# A minibinder for a Papaver atlanticum SKP1 protein

Target, an SKP1 component POZ domain-containing protein from Papaver atlanticum: MSAAPAKMITLNSSDEESFVIEESIALQSKTLEHMITDKEIDENTIIYLTKYIRGNTLAKVIAYLNKHGEAEIGNEDKKIWGAQFMKFDVRTNTKLLFDMSMAAYFLNIKGLMDLKDKK

Starting binder, 88 residues: MTVKELLDAYAKELDKSPDIIFDGVESEEELDEKLDKFFDILFSMLKFFAESELGATDEDIEQLKKDMEKLKKRIRKKLLKKLKKKNN

This is the structural model for those sequences.
Amino acid sequence: MSAAPAKMITLNSSDEESFVIEESIALQSKTLEHMITDKEIDENTIIYLTKYIRGNTLAKVIAYLNKHGEAEIGNEDKKIWGAQFMKFDVRTNTKLLFDMSMAAYFLNIKGLMDLKDKK
Amino acid sequence: MTVKELLDAYAKELDKSPDIIFDGVESEEELDEKLDKFFDILFSMLKFFAESELGATDEDIEQLKKDMEKLKKRIRKKLLKKLKKKNN
């Protein structure tokens, strides 16, 4: 239903950067889904990702989730955007690969796991 | 950079901070579940970058898979020791 205002949640990175996102976008992460649905988290609650995800990595993850959460985009467009978004020069960004994989693991992001099923 | 060099660089980072896999682990069954999930994700990402950025062949990917199994066993051994200490 489009009549209700979008719920927002606040994520705090391990280096204390804050990000506000729509709950619907956060539900792409099984970890955040469990925190949101199993606990009484409201729009004033800050979720602290204190050990695992730095702000620059979290920003990239959120940009990915926002793009993949757009309801108007077809599945093939989502695959194209996912591939382009994950593309970076690993020769100079091995630390980013490490940070992204830790974020994907910790947040258990549904769309990122689909990369291994590509044929 | 080679696929082996990519994995070796990743393994160095993982060896410094294996605790993310271990966080919240209370049993050997939980440890194995988390290790399998972590390494499945890692393989998918490394395969993607190896093929798209490094020109990896099917043979390179088969070797990556073997090297990742060795890495998983090494990390498992470290984390299992931590689990046994925690239970004392």
């Amino acid at each position: 239903m489009s009549a209700a205002p979008a719920k927002m949640i606040t994520l705090n990175s391990s280096d204390e950067e804050s990000f506000v996102i729509e709950e619907s976008i956060a539900l792409q992460s099984k970890t955040l889904e469990h925190m949101i649905t199993d606990k009484e988290i409201d729009e004033n609650t800050i979720i602290y990702l204190t050990k695992y995800i730095r702000g620059n990595t979290l920003a990239k993850v959120i940009a990915y989730l926002n793009k993949h959460g757009e309801a108007e985009i077809g599945n093939e467009d989502k695959k194209i955007w996912g591939a382009q978004f994950m593309k970076f020069d690993v020769r100079t960004n091995t630390k980013l690969l490490f940070d992204m994989s830790m974020a994907a693991y910790f947040l258990n992001i549904k769309g990122l796991m689909d990369l291994k099923d590509k044929k | 950079m080679t696929v082996k060099e990519l994995l070796d660089a990743y393994a160095k980072e993982l060896d410094k901070s294996p605790d993310i896999i271990f966080d919240g682990v209370e049993s050997e069954e939980e440890l194995d579940e988390k290790l399998d999930k972590f390494f499945d994700i890692l393989f998918s990402m490394l395969k993607f970058f190896a093929e798209s950025e490094l020109g990896a062949t099917d043979e390179d990917i088969e070797q990556l898979k073997k090297d990742m199994e060795k890495l998983k066993k090494r990390i498992r051994k470290k984390l299992l020791k931590k689990l046994k200490k925690k239970n004392n």

The site was a largely helical, hydrophobic surface. Binder helix 1 lay against target Thr94, Leu97, Phe98 and Ser101, and helix 2 reached target Tyr52, Met102 and Tyr105. Helix 3 ran from target Tyr105 toward Met86 and the Phe88 loop.

Every structure here, and every gain, loss or tie, was computed rather than measured. Each design added binder mutations to the reference, the best design so far, and was compared with it.

## The amino terminus and helix 3

Met1Phe + Glu13Ile ranked lower than the starting binder. Met1 had rested against target Arg91, and Glu13, in helix 1, against target Phe98. The variant could not be placed reliably, so contacts offered no explanation.

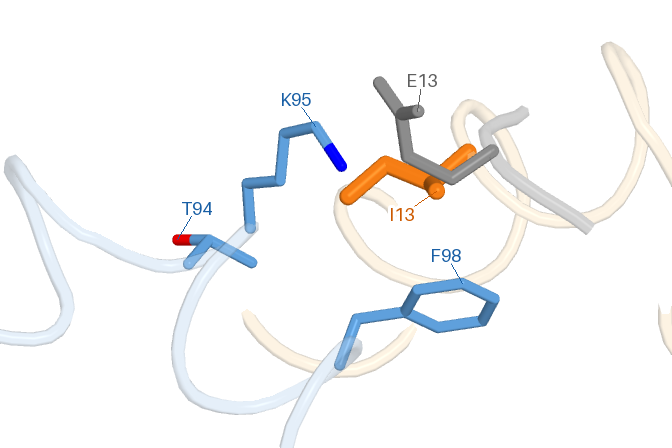
Glu13Ile near target Thr94, Lys95 and Phe98, with the old side chain gray, the new one orange and target residues blue. Throughout, dashed lines are the polar contacts of just the one model drawn; the text goes by what most predictions agree on, which may be fewer bonds.

Lys37Gln + Leu46Arg ranked far lower. In helix 3, Lys37 had lain along target Tyr105, while Leu46 grazed target Leu97. The new pose was uncertain, though a charge beside that hydrophobic leucine may have been costly.

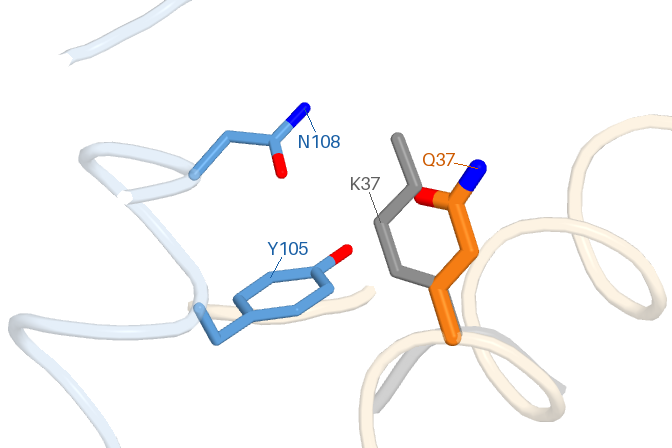
Lys37Gln with target Tyr105 and Asn108, the variant overlaid on the earlier pose.

Glu53Val + Leu54Gln also ranked lower. Both helix 3 residues had brushed target Arg91, and Glu53 also skimmed target Phe88 and Val90. Neither replacement kept a consistent contact, and binder Ser44 lost target Lys116.

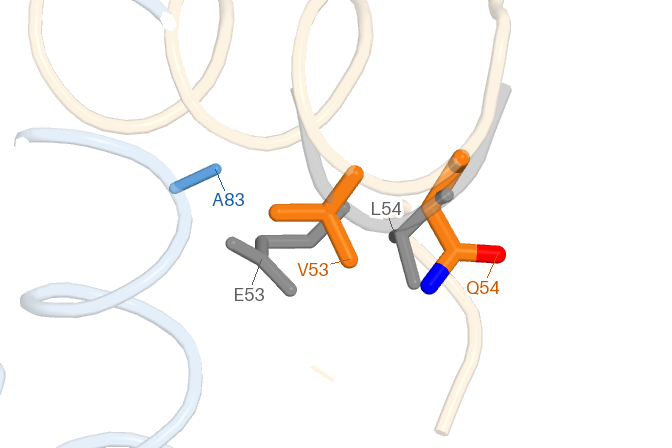
Glu53Val + Leu54Gln with target Ala83, the old binder overlaid on the new pose.

## Around target Phe88 and Tyr105

Ile20Met + Phe49Leu left the ranking about unchanged and was not kept. In helix 2, Met20 held target Tyr52 but gave up Met102 and Tyr105, which binder Ile21 took over. In helix 3, Leu49 retained target Met86, Val90 and Leu97 but lost Phe88, suggesting that a ring was dispensable there.

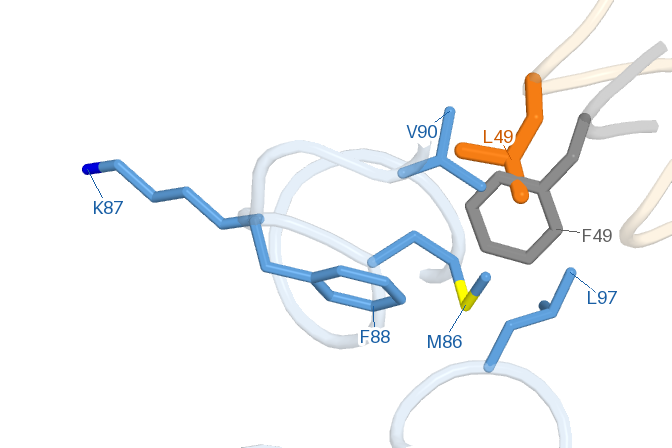
Phe49Leu among target Met86, Lys87, Phe88, Val90 and Leu97.

Met1Phe + Phe38Asn ranked lower. Phe1 touched target Val90 instead of Arg91. In helix 3, Phe38 had covered target Met102 and Tyr105, whereas the small, polar Asn38 reached only the tyrosine. Lost hydrophobic cover was a plausible cause, but Met1Phe had now appeared in both this and an earlier loss.

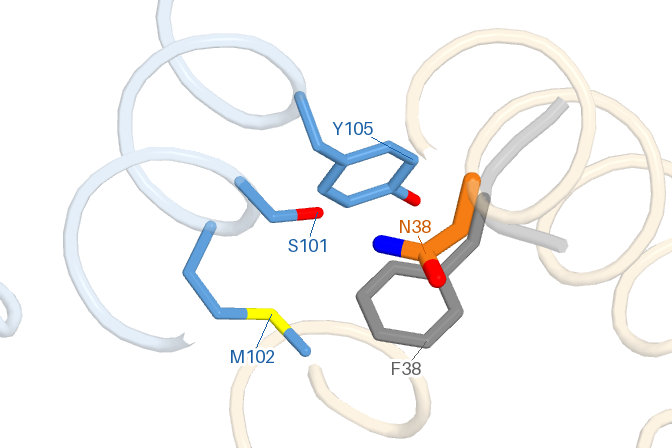
Phe38Asn beside target Ser101, Met102 and Tyr105.

Leu46Ile + Phe49Asn ranked about level with the reference and was set aside. Ile46, like the leucine, only skimmed target Leu97. Asn49 stayed against target Val90 and traded the ring's other packing for hydrogen bonds to the backbone of target Met86 and Phe88. Elsewhere, binder Glu53 gained a salt bridge to target Lys87, while binder Tyr10 lost its hydrogen bond to target Ser101.

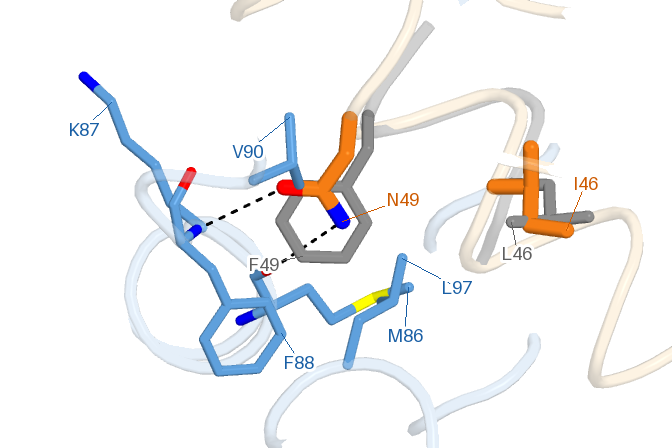
Phe49Asn + Leu46Ile with target Met86, Lys87, Phe88, Val90 and Leu97.

Ile41Tyr + Phe49Asn ranked higher and became the reference. Asn49 made the same backbone hydrogen bonds. Ile41, in helix 3, had touched target Ala104 and Tyr105, and the longer Tyr41 spanned Ser101, Tyr105 and Met113. The previous tie pointed toward the tyrosine as the source of the gain, although neither mutation was tried alone.

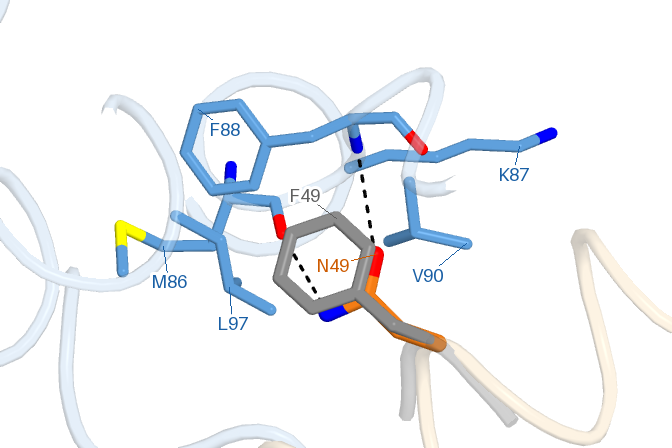
Phe49Asn facing target Met86, Lys87, Phe88, Val90 and Leu97.

## The Met86 pocket and the Tyr52 edge

Met45Phe + Phe48Leu ranked higher, and both mutations were carried forward. Phe45 kept the methionine's contacts with target Leu97, Ser101 and Leu115 and added Met86 and Phe88. One helical turn along, Leu48 kept target Ala83, Lys87 and Leu115 and added Met86. Moving the ring from position 48 to 45 probably filled this hydrophobic pocket better.

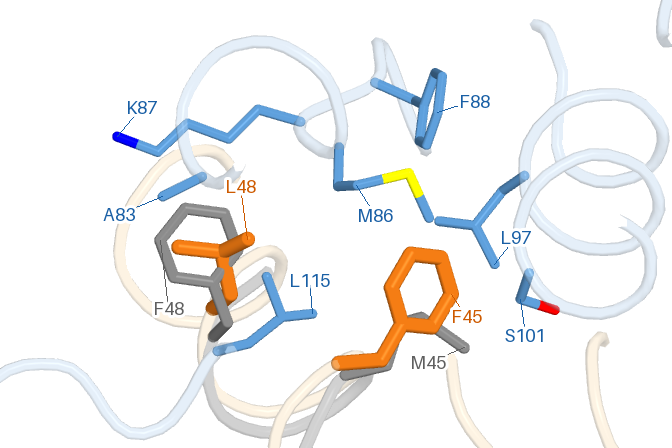
Met45Phe + Phe48Leu against target Ala83, Met86, Lys87, Phe88, Leu97, Ser101 and Leu115.

With Asp23Tyr + Phe45Tyr, the ranking held about steady and the reference stayed. Asp23, in a loop, had grazed target Lys51 and Tyr52, while Tyr23 found no lasting partner. Tyr45 preserved the ring's packing and hydrogen-bonded to the backbone of target Leu97, but binder Tyr41 lost a hydrogen bond to the backbone of target Ser101. The pocket seemed to tolerate a hydroxyl.

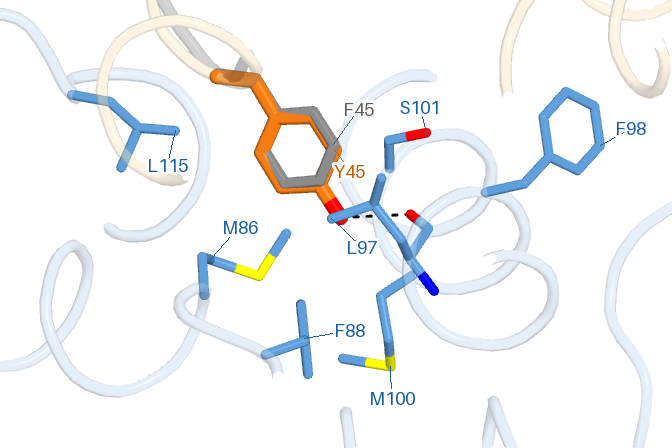
Phe45Tyr among target Met86, Phe88, Leu97, Met100, Ser101 and Leu115.

Asp19Glu + Leu46Arg ranked far lower, with no dependable pose. Asp19, in helix 2, had only brushed target Tyr52, and its replacement kept the charge. Suspicion therefore fell on Arg46, now shared by two large drops. Although Leu46 hardly reached target Leu97, its surroundings may have been too hydrophobic for arginine.

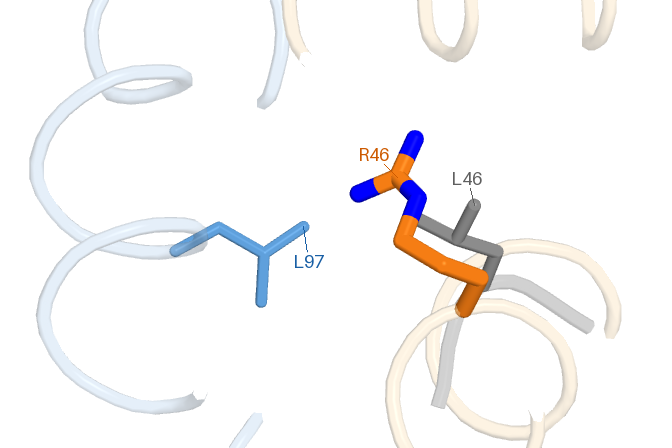
Leu46Arg near target Leu97.

Ile20Asn + Leu48Phe ranked lower. Ile20 had touched target Tyr52, Met102, Tyr105 and Phe106. Asn20 kept only Tyr52 of these, while contacting target Lys51 and hydrogen-bonding to its backbone. The restored Phe48 lost target Met86 and Leu115. Either loss of hydrophobic contact could have mattered.

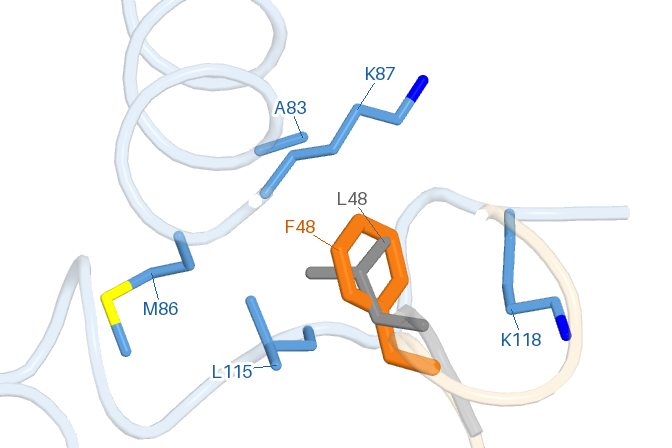
Leu48Phe with target Ala83, Met86, Lys87, Leu115 and Lys118.

Leu48Phe + Asn49Tyr ranked far lower. Tyr49 lay against target Met86, Val90 and Leu97 without the asparagine's backbone hydrogen bonds. Phe48 left the leucine's site for target Lys78 and Trp81, and binder Phe45 lost target Met86. The starting binder had accommodated rings at both 48 and 49, so crowding may have arisen only with another ring at 45.

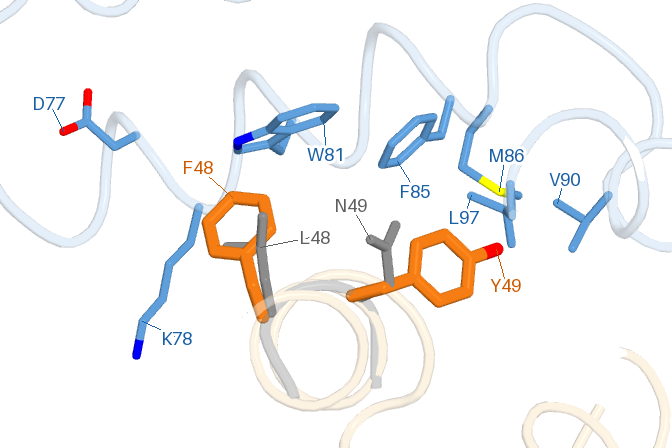
Asn49Tyr + Leu48Phe with target Lys78, Trp81, Phe85, Met86, Val90 and Leu97, the old binder overlaid on the new pose.

## Helix 2 and the face of helix 3

Ile21Leu + Leu42Ala ranked far higher and became the reference. Ile21 had no persistent target contact, whereas Leu21 reached target Met102. Position 42, in helix 3, had none before or after. Nearby, binder Asp40 gained target Met113, and binder Tyr41 exchanged target Ser101 for Ala104. Shrinking residue 42 may have let the helices settle differently, but the two mutations' contributions could not be separated.

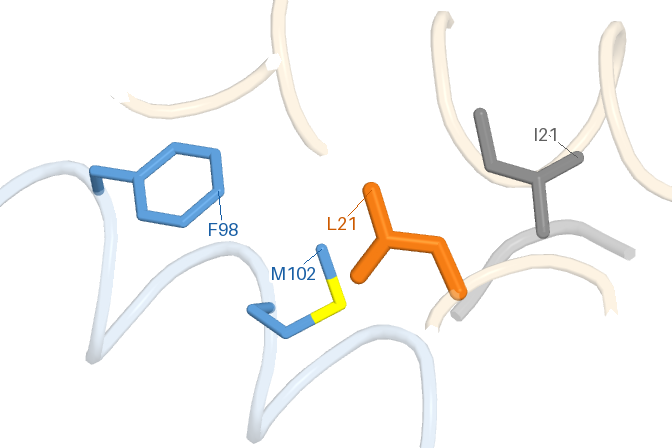
Ile21Leu beside target Phe98 and Met102, the old binder overlaid on the new pose.

Leu46Phe + Glu53Lys ranked lower. Phe46 met target Leu97 more fully than the leucine had, and Lys53 stayed against target Phe88. However, binder Phe45 lost target Phe88 and binder Asn49 lost target Leu97. The added bulk may have displaced these neighbors, or the reversed charge may have been unfavorable near target Lys87 and Arg91.

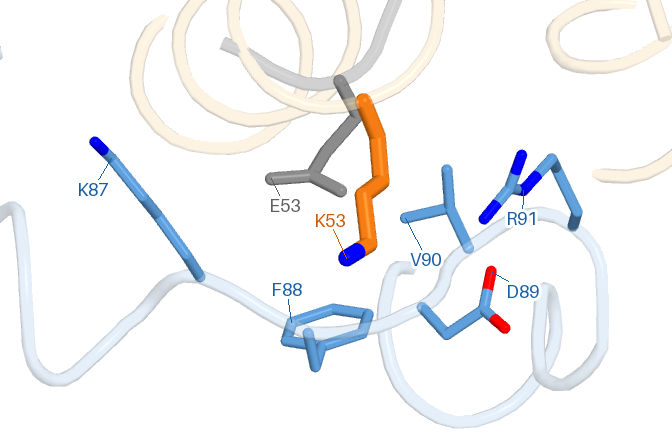
Glu53Lys near target Lys87, Phe88, Asp89, Val90 and Arg91.

Glu33Arg + Phe45Leu ranked lower too. Position 33, in helix 3, made no sustained target contact with either side chain. Leu45 kept target Met86, Ser101 and Leu115 and gained Leu97, but lost the ring's reach to Phe88, Met100, Ala104 and Leu112. It probably left the pocket underfilled.

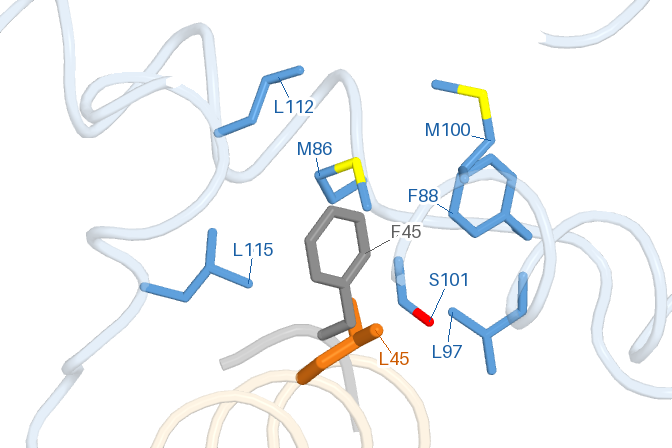
Phe45Leu among target Met86, Phe88, Leu97, Met100, Ser101, Leu112 and Leu115.

Tyr41Phe + Leu48Ile ranked far lower. Tyr41 had hydrogen-bonded to target Asn108 and the backbone of Ile109. Lacking the hydroxyl, Phe41 lost those bonds and kept only target Ala104, Tyr105 and Met113. Ile48, branched closer to its backbone than leucine, lost target Ala83, Leu115 and Asp117. Binder Ser44 also lost hydrogen bonds to the backbone of target Leu112 and Met113, so the damage seemed to extend along the helix.

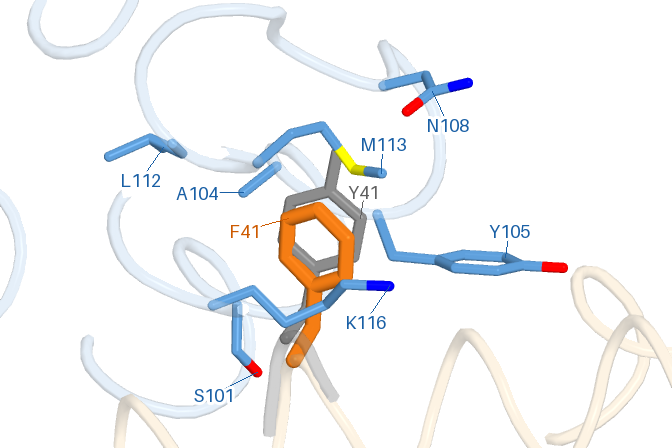
Tyr41Phe with target Ala104, Tyr105, Asn108, Leu112 and Met113.

## The whole interface

The best design carried Ile21Leu + Ile41Tyr + Leu42Ala + Met45Phe + Phe48Leu + Phe49Asn. It ranked far higher than the start, with a confidently predicted interface.

Final binder: MTVKELLDAYAKELDKSPDILFDGVESEEELDEKLDKFFDYAFSFLKLNAESELGATDEDIEQLKKDMEKLKKRIRKKLLKKLKKKNN

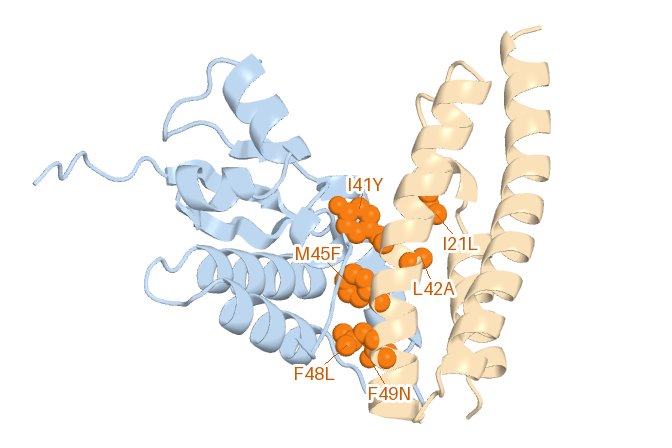
The final complex, with the target pale blue, the binder pale orange and side chains that differ from the start as orange spheres.

The predictions favored a hydrophobic face on binder helix 3, edged with hydrogen bonds. Position 45 suited an aromatic ring in the pocket lined by target Met86, Phe88 and Leu115, with leucine beside it at 48. Tyrosine at 41 combined packing against target Tyr105 with hydrogen bonds to the Asn108 loop. Binder Ser44 bonded to the target backbone from Leu112 to Leu115, and Asn49, a tolerated polar substitute, to that of Met86 and Phe88.

Around this core, the favored design covered target Met102 with Leu21 and Phe38, covered target Phe98 with Tyr10, Glu13 and Leu14, and had a small alanine at 42. Because mutations came in pairs, single-residue preferences remain inferences. The predictions argued most strongly against arginine at 46, rings at both 48 and 49 alongside Phe45, and losing the Tyr41 hydroxyl together with Leu48. More tentatively, they disfavored asparagine at 20 or 38, leucine at 45, phenylalanine at 1 and replacing Glu53.